Researcher: The surface this antibody Fv covers is a patch of helices, strand and loops on a toxin, where charged side chains mix with aromatic ones. Numbering is sequential along each chain.

Target: MKITFAYDKKAQKPHYLVRHRGVDKREFEEVFSGAMVVIGQRGSVLKAVGRTFRGRFLTVVFIRRGGDQYHVVTAWPSKRKQILLWHREMKRR

Starting Fv: VH: EVQLVQSGAEVKKPGESLKISCKGSGYTFTNKYIGWVRQMPGKGLEWMGMILLSSGDTRYSPSFQGQVTISADKSITTAYLQWSSLKASDTAMYYCARLPFGINYKDPYPWGQGTLVTVSS VL: DIVMTQTPLSSPVTLGQPASISCRSSQSLEEYGLYVYLSWLQQRPGQPPRLLIYKASDRASGVPDRFSGSGAGTDFTLKISRVEAEDVGVYYCMQSLQLPLTFGGGTKVEIK

The predicted pose of the binder on its target:
Amino acid sequence: MKITFAYDKKAQKPHYLVRHRGVDKREFEEVFSGAMVVIGQRGSVLKAVGRTFRGRFLTVVFIRRGGDQYHVVTAWPSKRKQILLWHREMKRR
Amino acid sequence: EVQLVQSGAEVKKPGESLKISCKGSGYTFTNKYIGWVRQMPGKGLEWMGMILLSSGDTRYSPSFQGQVTISADKSITTAYLQWSSLKASDTAMYYCARLPFGINYKDPYPWGQGTLVTVSS
Amino acid sequence: DIVMTQTPLSSPVTLGQPASISCRSSQSLEEYGLYVYLSWLQQRPGQPPRLLIYKASDRASGVPDRFSGSGAGTDFTLKISRVEAEDVGVYYCMQSLQLPLTFGGGTKVEIK
Repeated sequence: MKITFAYDKKAQKPHYLVRHRGVDKREFEEVFSGAMVVIGQRGSVLKAVGRTFRGRFLTVVFIRRGGDQYHVVTAWPSKRKQILLWHREMKRR
Repeated sequence: EVQLVQSGAEVKKPGESLKISCKGSGYTFTNKYIGWVRQMPGKGLEWMGMILLSSGDTRYSPSFQGQVTISADKSITTAYLQWSSLKASDTAMYYCARLPFGINYKDPYPWGQGTLVTVSS
Repeated sequence: DIVMTQTPLSSPVTLGQPASISCRSSQSLEEYGLYVYLSWLQQRPGQPPRLLIYKASDRASGVPDRFSGSGAGTDFTLKISRVEAEDVGVYYCMQSLQLPLTFGGGTKVEIK
């Protein structure tokens, strides 16, 4: 699994840190290794919800660049509606 | 068929080093965490930690942090468990496994056959 | 850490009779009333463990329907409706709600 991040040159850090502090880089490995529920797509850009190992849910906007490569555009802690959607989908699966 | 195949049994003395292996086949394990589980003689199961094969990301149980090293070689789909200095209390059966993390129970969750490690003077 | 407590320690059962195993967790294993992070493993003598039940009640592939799981919150039960000789072994509950992953102490099922 290779994860790259869209970078904010002005702030000199990844976009997900500029907008949403408290998301840990290791949490992306957790959510991409598990089941995600796609809630939107615009061309090659996906928006999906995933669960971390401690039960935090992230909404991630990313591009899958083939195989095990993910380019994360941004991410944030999921809202309750998105978390419930994820749980309903996992119950159905 | 989906398998985790472990290295053979080991007989060691206290103070010696050891590295045991767990090789996956028949499925794409590179984006999966592989866990290590200890079973002491006549005892239950203990989760030691796990590794994501593709990135080398490792997670340790607090009870095993600093006691062992978990590593991987993704080019051969293999995870390793390693001791720098074995103790008699390390005598146990060691399993590698893909353990269920909540969500995709349609995927396979194989266990290795186990590696018996005996540490005695 | 989430503590998992199993009872009984040993369950001797007459062939063809039911067996029941209890597992309790130190905190709820449910999320949103929709998902339960409880699994059961079976370890036959001389063999590695195998996944038996997940989501508290769903059987893994190839597991006979004489095995059933139930429970919610902190209290879970594994039942074997009619014990067969091949069911001898040790059964473990496991929680996957959070790290570290933790197991119950095990329940030995044996034929008396």

Modeller: No experiments stand behind the structures or binding outcomes here; all are predictions. Each variant is compared with the reference, the best design so far.

Researcher: Heavy-chain Ser55 hydrogen-bonds to target Glu29, while light-chain Glu31 salt-bridges target Arg51 and hydrogen-bonds to His87. Heavy-chain S55M + light-chain E31T would impair recognition. True?

Modeller: Not true; predicted recognition stays steady, and the reference stands. Met55 rests against target Glu29 and Thr31 against His87, without those polar bonds. New contacts, including a hydrogen bond from light-chain Tyr37 to target His87, may compensate.

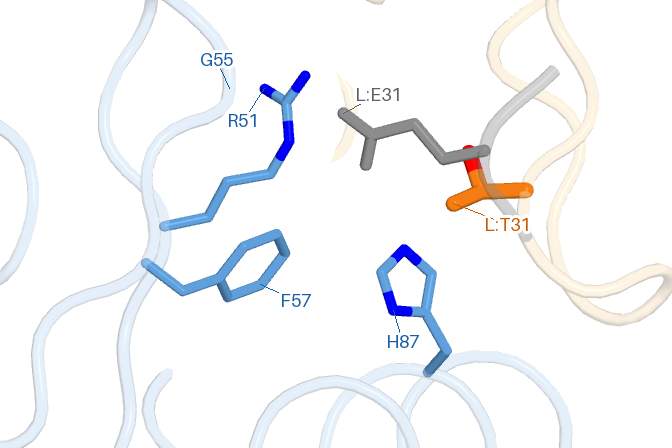
Light-chain E31T, with the old side chain gray, the new one orange, and target Arg51, Gly55, Phe57 and His87 blue. Dashes in these pictures mark polar contacts in a single prediction; the discussion ignores those that don't recur across predictions.

Researcher: Heavy-chain Asp57 salt-bridges target Arg26, and the light-chain Leu97 backbone bonds to target Arg51. How does heavy-chain D57Y + light-chain L97W affect the bound state?

Modeller: It is predicted to be destabilised. No reliable pose emerges, so lost charge pairing and excess bulk are only guesses.

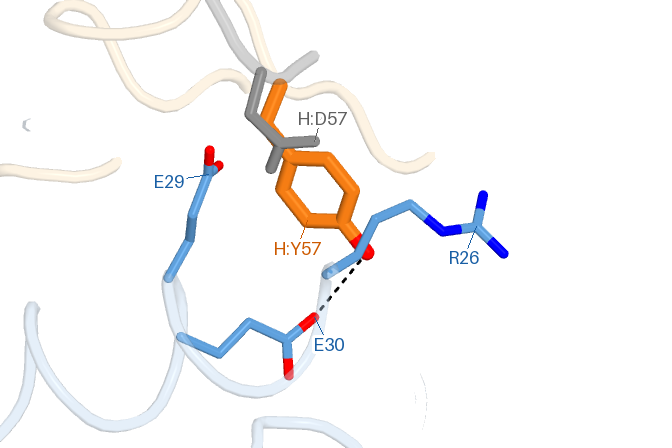
Heavy-chain D57Y beside target Arg26, Glu29 and Glu30.

Researcher: How would binding shift with light-chain E31Q+L99I? Glu31 engages target Arg51 and His87, and Leu99 touches target Phe53.

Modeller: It is predicted to strengthen, making this the reference. Gln31 loses its polar bonds but still touches target His87, which light-chain Tyr37 now engages. Ile99 adds a backbone-to-backbone hydrogen bond with target Phe53, a plausible benefit, though neither swap is isolated.

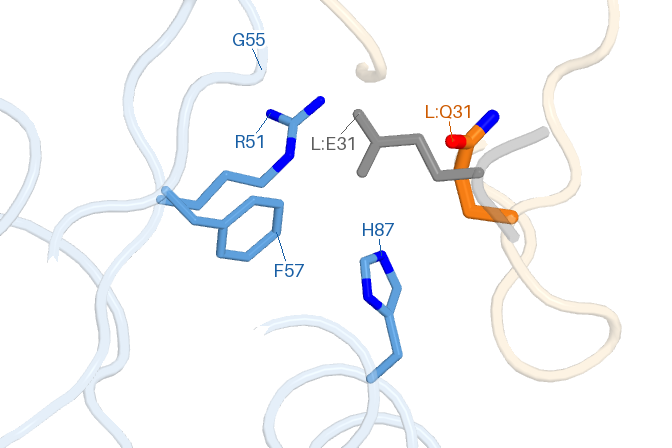
Light-chain E31Q beside target Arg51 and His87.

Researcher: Heavy-chain Phe101 lies against target Phe53, and light-chain Gln31 against target His87. Is binding enhanced by heavy-chain F101M + light-chain Q31H?

Modeller: No, it is essentially unaltered in the prediction. Both replacements keep their partners, suggesting some tolerance. Neither is carried forward.

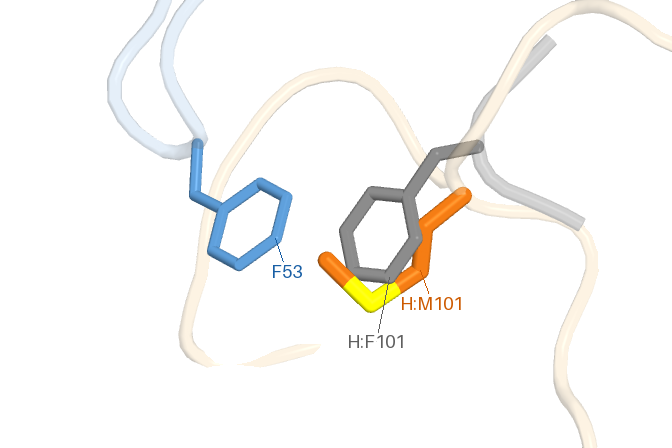
Heavy-chain F101M beside target Phe53.

Researcher: Does heavy-chain S54Q + light-chain Q31Y make the binder stick better? Ser54 bonds to the target's Met1 backbone, and Gln31 touches target His87.

Modeller: No, predicted binding is much worse. The larger side chains may crowd their sites, but there is no dependable structure to check.

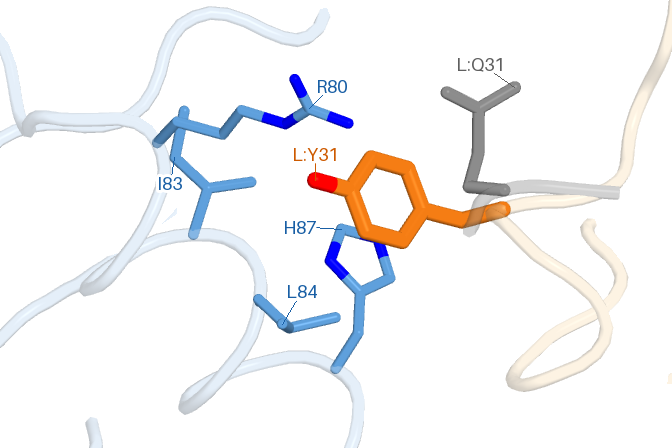
Light-chain Q31Y beside target Arg80, Ile83, Leu84 and His87.

Researcher: Light-chain Leu34 leans on target His87 and Arg88. After L34G, does the Fv bind more or less avidly?

Modeller: Apparently neither; computed binding looks unchanged, so leucine stays. Glycine only grazes target Lys91, but light-chain Gly33 and Tyr35 gain contacts with that lysine, perhaps offsetting the loss.

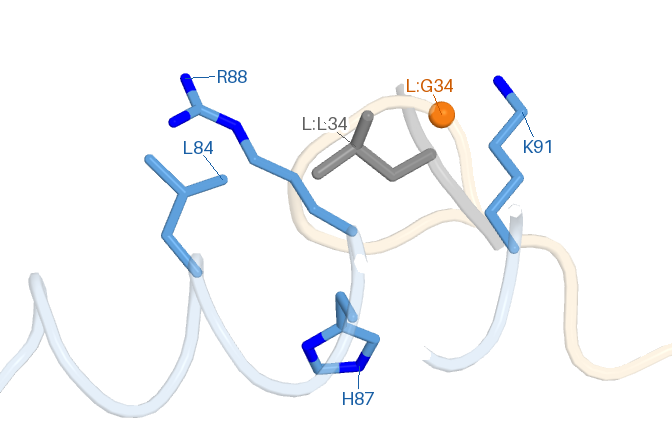
Light-chain L34G beside target His87, Arg88 and Lys91.

Researcher: Heavy-chain Gly102, in CDR-H3, scarcely reaches target Met90. G102N would impair recognition. True?

Modeller: Not true; predicted recognition improves, and this becomes the reference. Asn102 lies against target Arg51 and hydrogen-bonds to its backbone and side chain. A short amide can both donate and accept hydrogen bonds, which probably suits these polar groups.

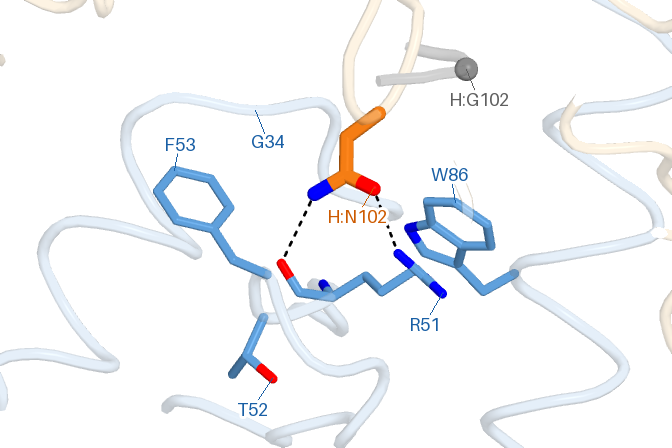
Heavy-chain G102N beside target Arg51, Thr52 and Trp86.

Researcher: Like heavy-chain Asn102, light-chain Tyr37 bonds to target Arg51, and it also bonds to His87. How would you characterise the impact of heavy-chain N102Q + light-chain Y37E?

Modeller: The modelled bound state is greatly destabilised, with no trustworthy pose. The longer amide may misalign, or the lost ring may matter more than any attraction between glutamate and target Arg51.

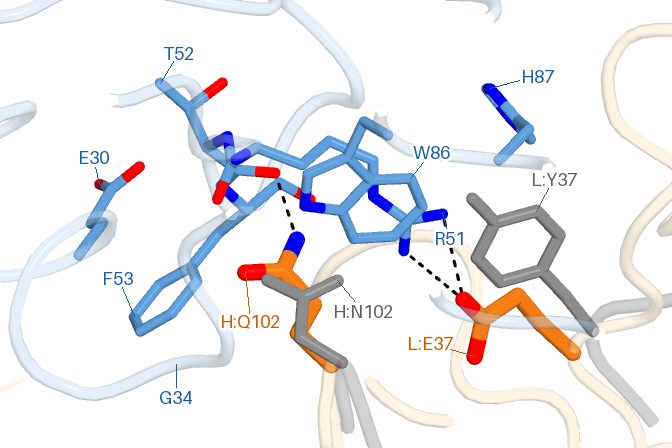
Heavy-chain N102Q + light-chain Y37E beside target Arg51, Trp86 and His87.

Researcher: How would binding shift with heavy-chain Y105P + light-chain Y37F? Tyr105 touches target Arg93, and Tyr37 has those bonds to Arg51 and His87.

Modeller: It is expected to strengthen, and both swaps join the reference. Pro105 still touches target Arg93. Phe37 gives up the hydrogen bonds and nestles against target Arg51 and Trp86, while light-chain Gln31 bonds to target His87. The hydroxyl seems dispensable, and proline may stiffen CDR-H3, but their contributions cannot be separated.

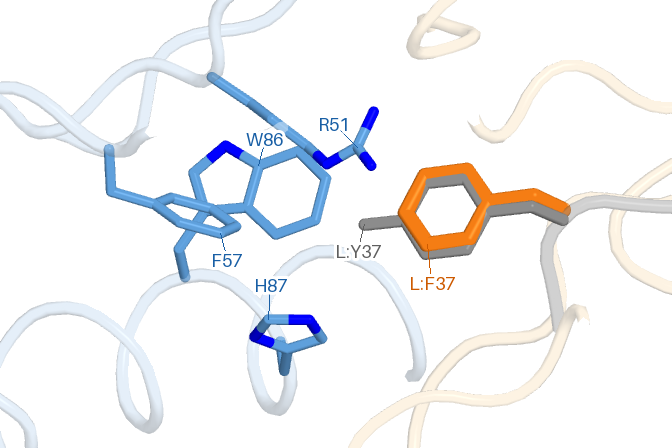
Light-chain Y37F beside target Arg51, Trp86 and His87.

Researcher: Is binding enhanced by heavy-chain N102G + light-chain F37D? Both existing residues contact target Arg51 and Trp86.

Modeller: No, predicted binding is sharply diminished. No convincing pose remains, though removing the amide and ring together plausibly leaves that patch unsupported.

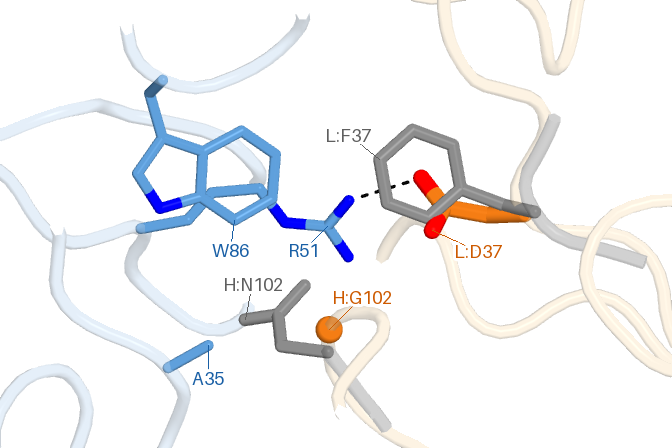
Heavy-chain N102G + light-chain F37D beside target Ala35, Arg51 and Trp86.

Researcher: Light-chain Leu97 meets target Arg51 through its own backbone. Does L97F make the binder stick better?

Modeller: No, computed binding stays roughly where it is, as does the reference. Phe97 keeps the backbone bond, which probably depends little on this change of side chain.

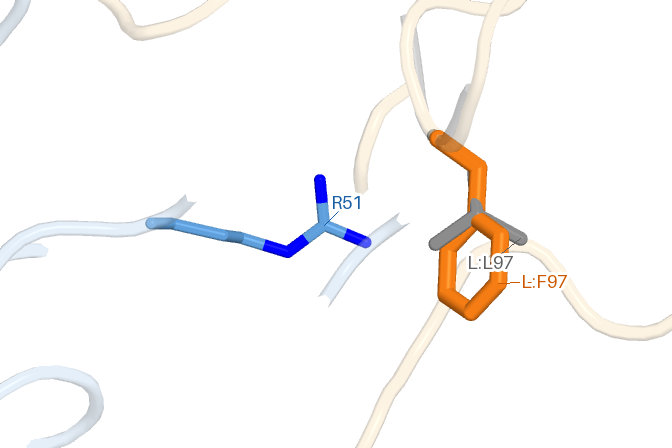
Light-chain L97F beside target Arg51.

Researcher: Heavy-chain Leu52, in CDR-H2, touches target Met1 and Glu29. After L52I, does the Fv bind more or less avidly?

Modeller: More avidly, the prediction suggests, so this is the new reference. Ile52 sits against target Glu29 and Ser33. Heavy-chain Ser54 gains a backbone bond with target Met1, and heavy-chain Asn102 with target Ala35 and Thr52, although heavy-chain Ser55 and light-chain Gln31 lose hydrogen bonds. Branching nearer the backbone may reseat the surrounding loops.

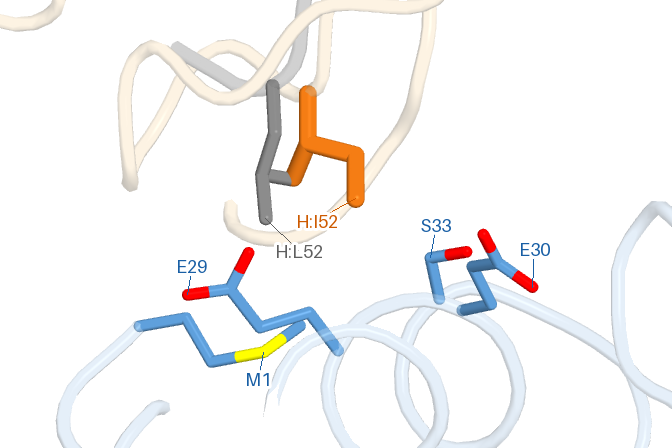
Heavy-chain L52I beside target Met1, Glu29 and Ser33.

Researcher: Heavy-chain Arg59 salt-bridges target Glu30 but sits near like-charged Arg26. Light-chain Tyr35 touches target His87 and Met90. Heavy-chain R59E + light-chain Y35F would impair recognition. True?

Modeller: True, predicted recognition is severely impaired. Phe35 keeps its contacts, while Glu59 pairs with target Arg26 and Arg54 but lies near Glu30. Repulsion there may outweigh the new salt bridges, though the lost hydroxyl could also contribute.

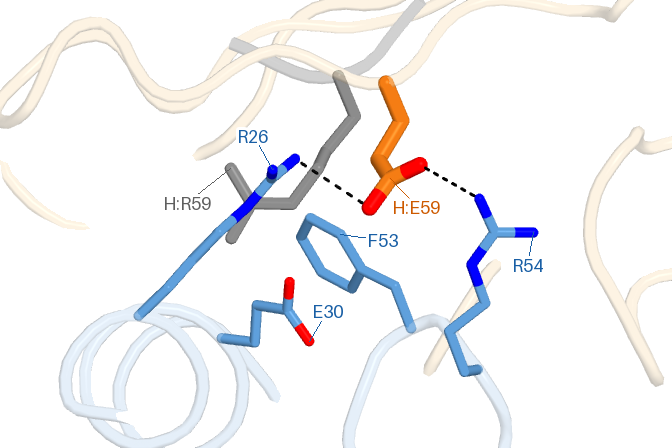
Heavy-chain R59E beside target Arg26, Glu30 and Arg54.

Researcher: What does heavy-chain Y33F+N102G do to the bound state? Tyr33 touches target Phe53, and Asn102 bonds to target Ala35, Arg51 and Thr52.

Modeller: It is strongly destabilised in the prediction. Phe33 merely brushes target Ser33, and Gly102 keeps only the backbone bond to target Ala35. Losing the amide probably hurts, given its earlier benefit alone, and so may losing the Phe53 contact.

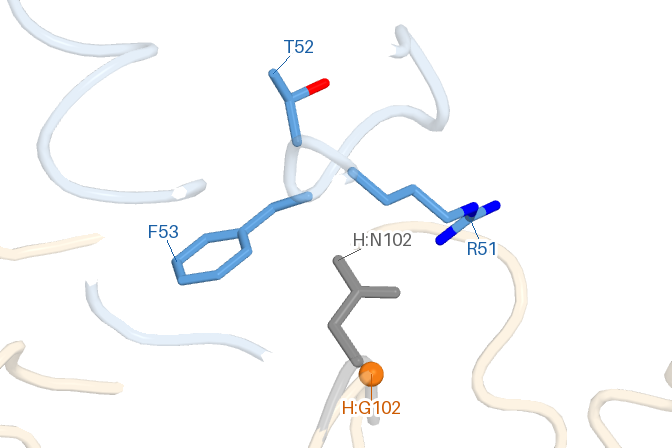
Heavy-chain N102G beside target Arg51, Thr52 and Phe53.

Researcher: How would binding shift with heavy-chain N102Y + light-chain G33Y? Asn102 holds that same network, while Gly33 hardly meets target Lys91.

Modeller: It is predicted to weaken greatly. Tyr102 rests on target Ala35 and Met90 without the hydrogen bonds, and light-chain Tyr33 still only grazes the lysine. Bulk seems a poor substitute for well-placed polar groups.

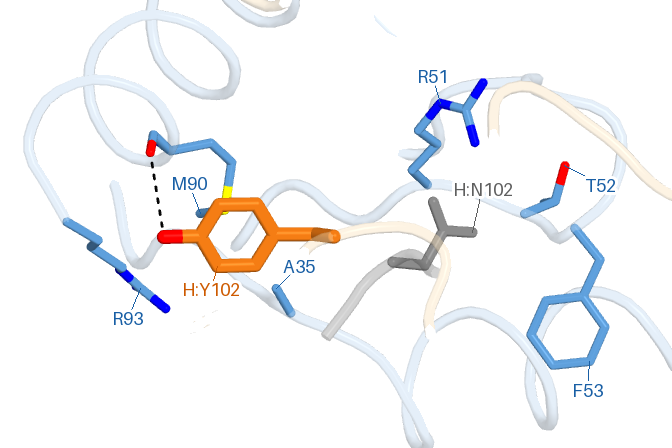
Heavy-chain N102Y beside target Ala35, Arg51 and Met90.

Researcher: Heavy-chain Asn31 touches target Met1 and Asp68, and light-chain Ile99 has its backbone bond to target Phe53. Is binding enhanced by heavy-chain N31I + light-chain I99M?

Modeller: No, modelled binding is greatly diminished. Ile31 finds no lasting contact, and Met99 touches target Phe53 without the bond. Heavy-chain Lys32 gains contacts, but heavy-chain Ser54 and Thr58 lose backbone bonds, suggesting an unfavourable shift in pose.

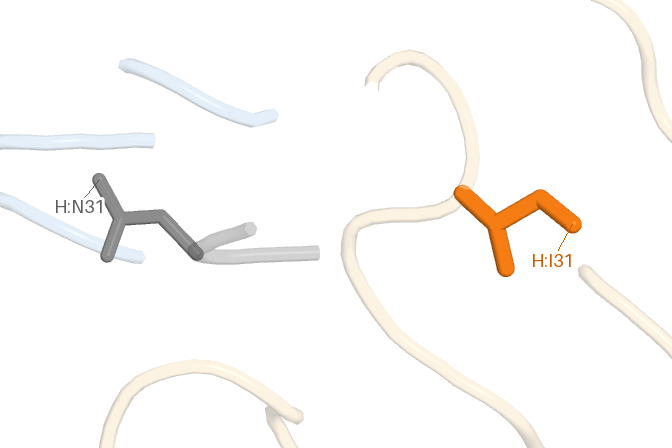
Heavy-chain N31I, with the old binder laid onto the new pose and no target residue close enough to draw.

Researcher: Which design is best overall?

Modeller: The one carrying heavy-chain L52I+G102N+Y105P and light-chain E31Q+Y37F+L99I. Its predicted binding is far better than the start's, and its interface is confidently modelled.

Final Fv: VH: EVQLVQSGAEVKKPGESLKISCKGSGYTFTNKYIGWVRQMPGKGLEWMGMIILSSGDTRYSPSFQGQVTISADKSITTAYLQWSSLKASDTAMYYCARLPFNINPKDPYPWGQGTLVTVSS VL: DIVMTQTPLSSPVTLGQPASISCRSSQSLEQYGLYVFLSWLQQRPGQPPRLLIYKASDRASGVPDRFSGSGAGTDFTLKISRVEAEDVGVYYCMQSLQIPLTFGGGTKVEIK

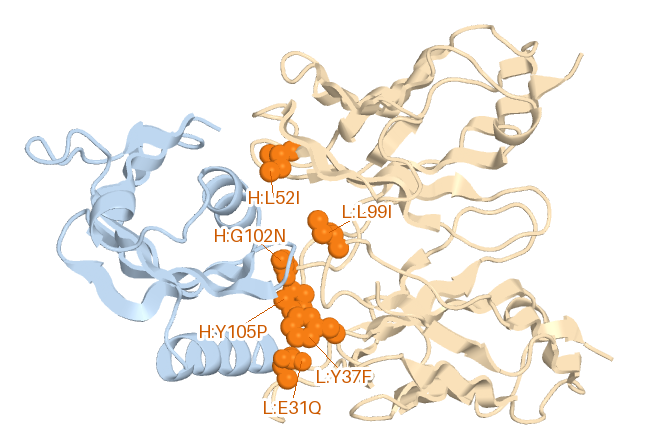
The final complex, target pale blue and binder pale orange, with side chains that differ from the start as orange spheres.

Researcher: What does this target want from a binder?

Modeller: The predictions favour hydrogen bonds to the target backbone from Arg51 to Phe53, supplied by asparagine at heavy-chain 102 and the backbone of isoleucine at light-chain 99. Around these, they favour hydrophobic cover for target Phe53 from heavy-chain Tyr33, Met50 and Phe101, and an aromatic ring at light-chain 37 against target Arg51 and Trp86. Along the target helix bearing Arg26 and Glu30, they favour heavy-chain Ile52 with the charges of Asp57 and Arg59 retained.

They disfavour variants that replace heavy-chain Asn102, put an acid at light-chain 37 or reverse the charge at heavy-chain 59. Those warnings come from paired swaps; only heavy-chain G102N and L52I show a predicted gain on their own.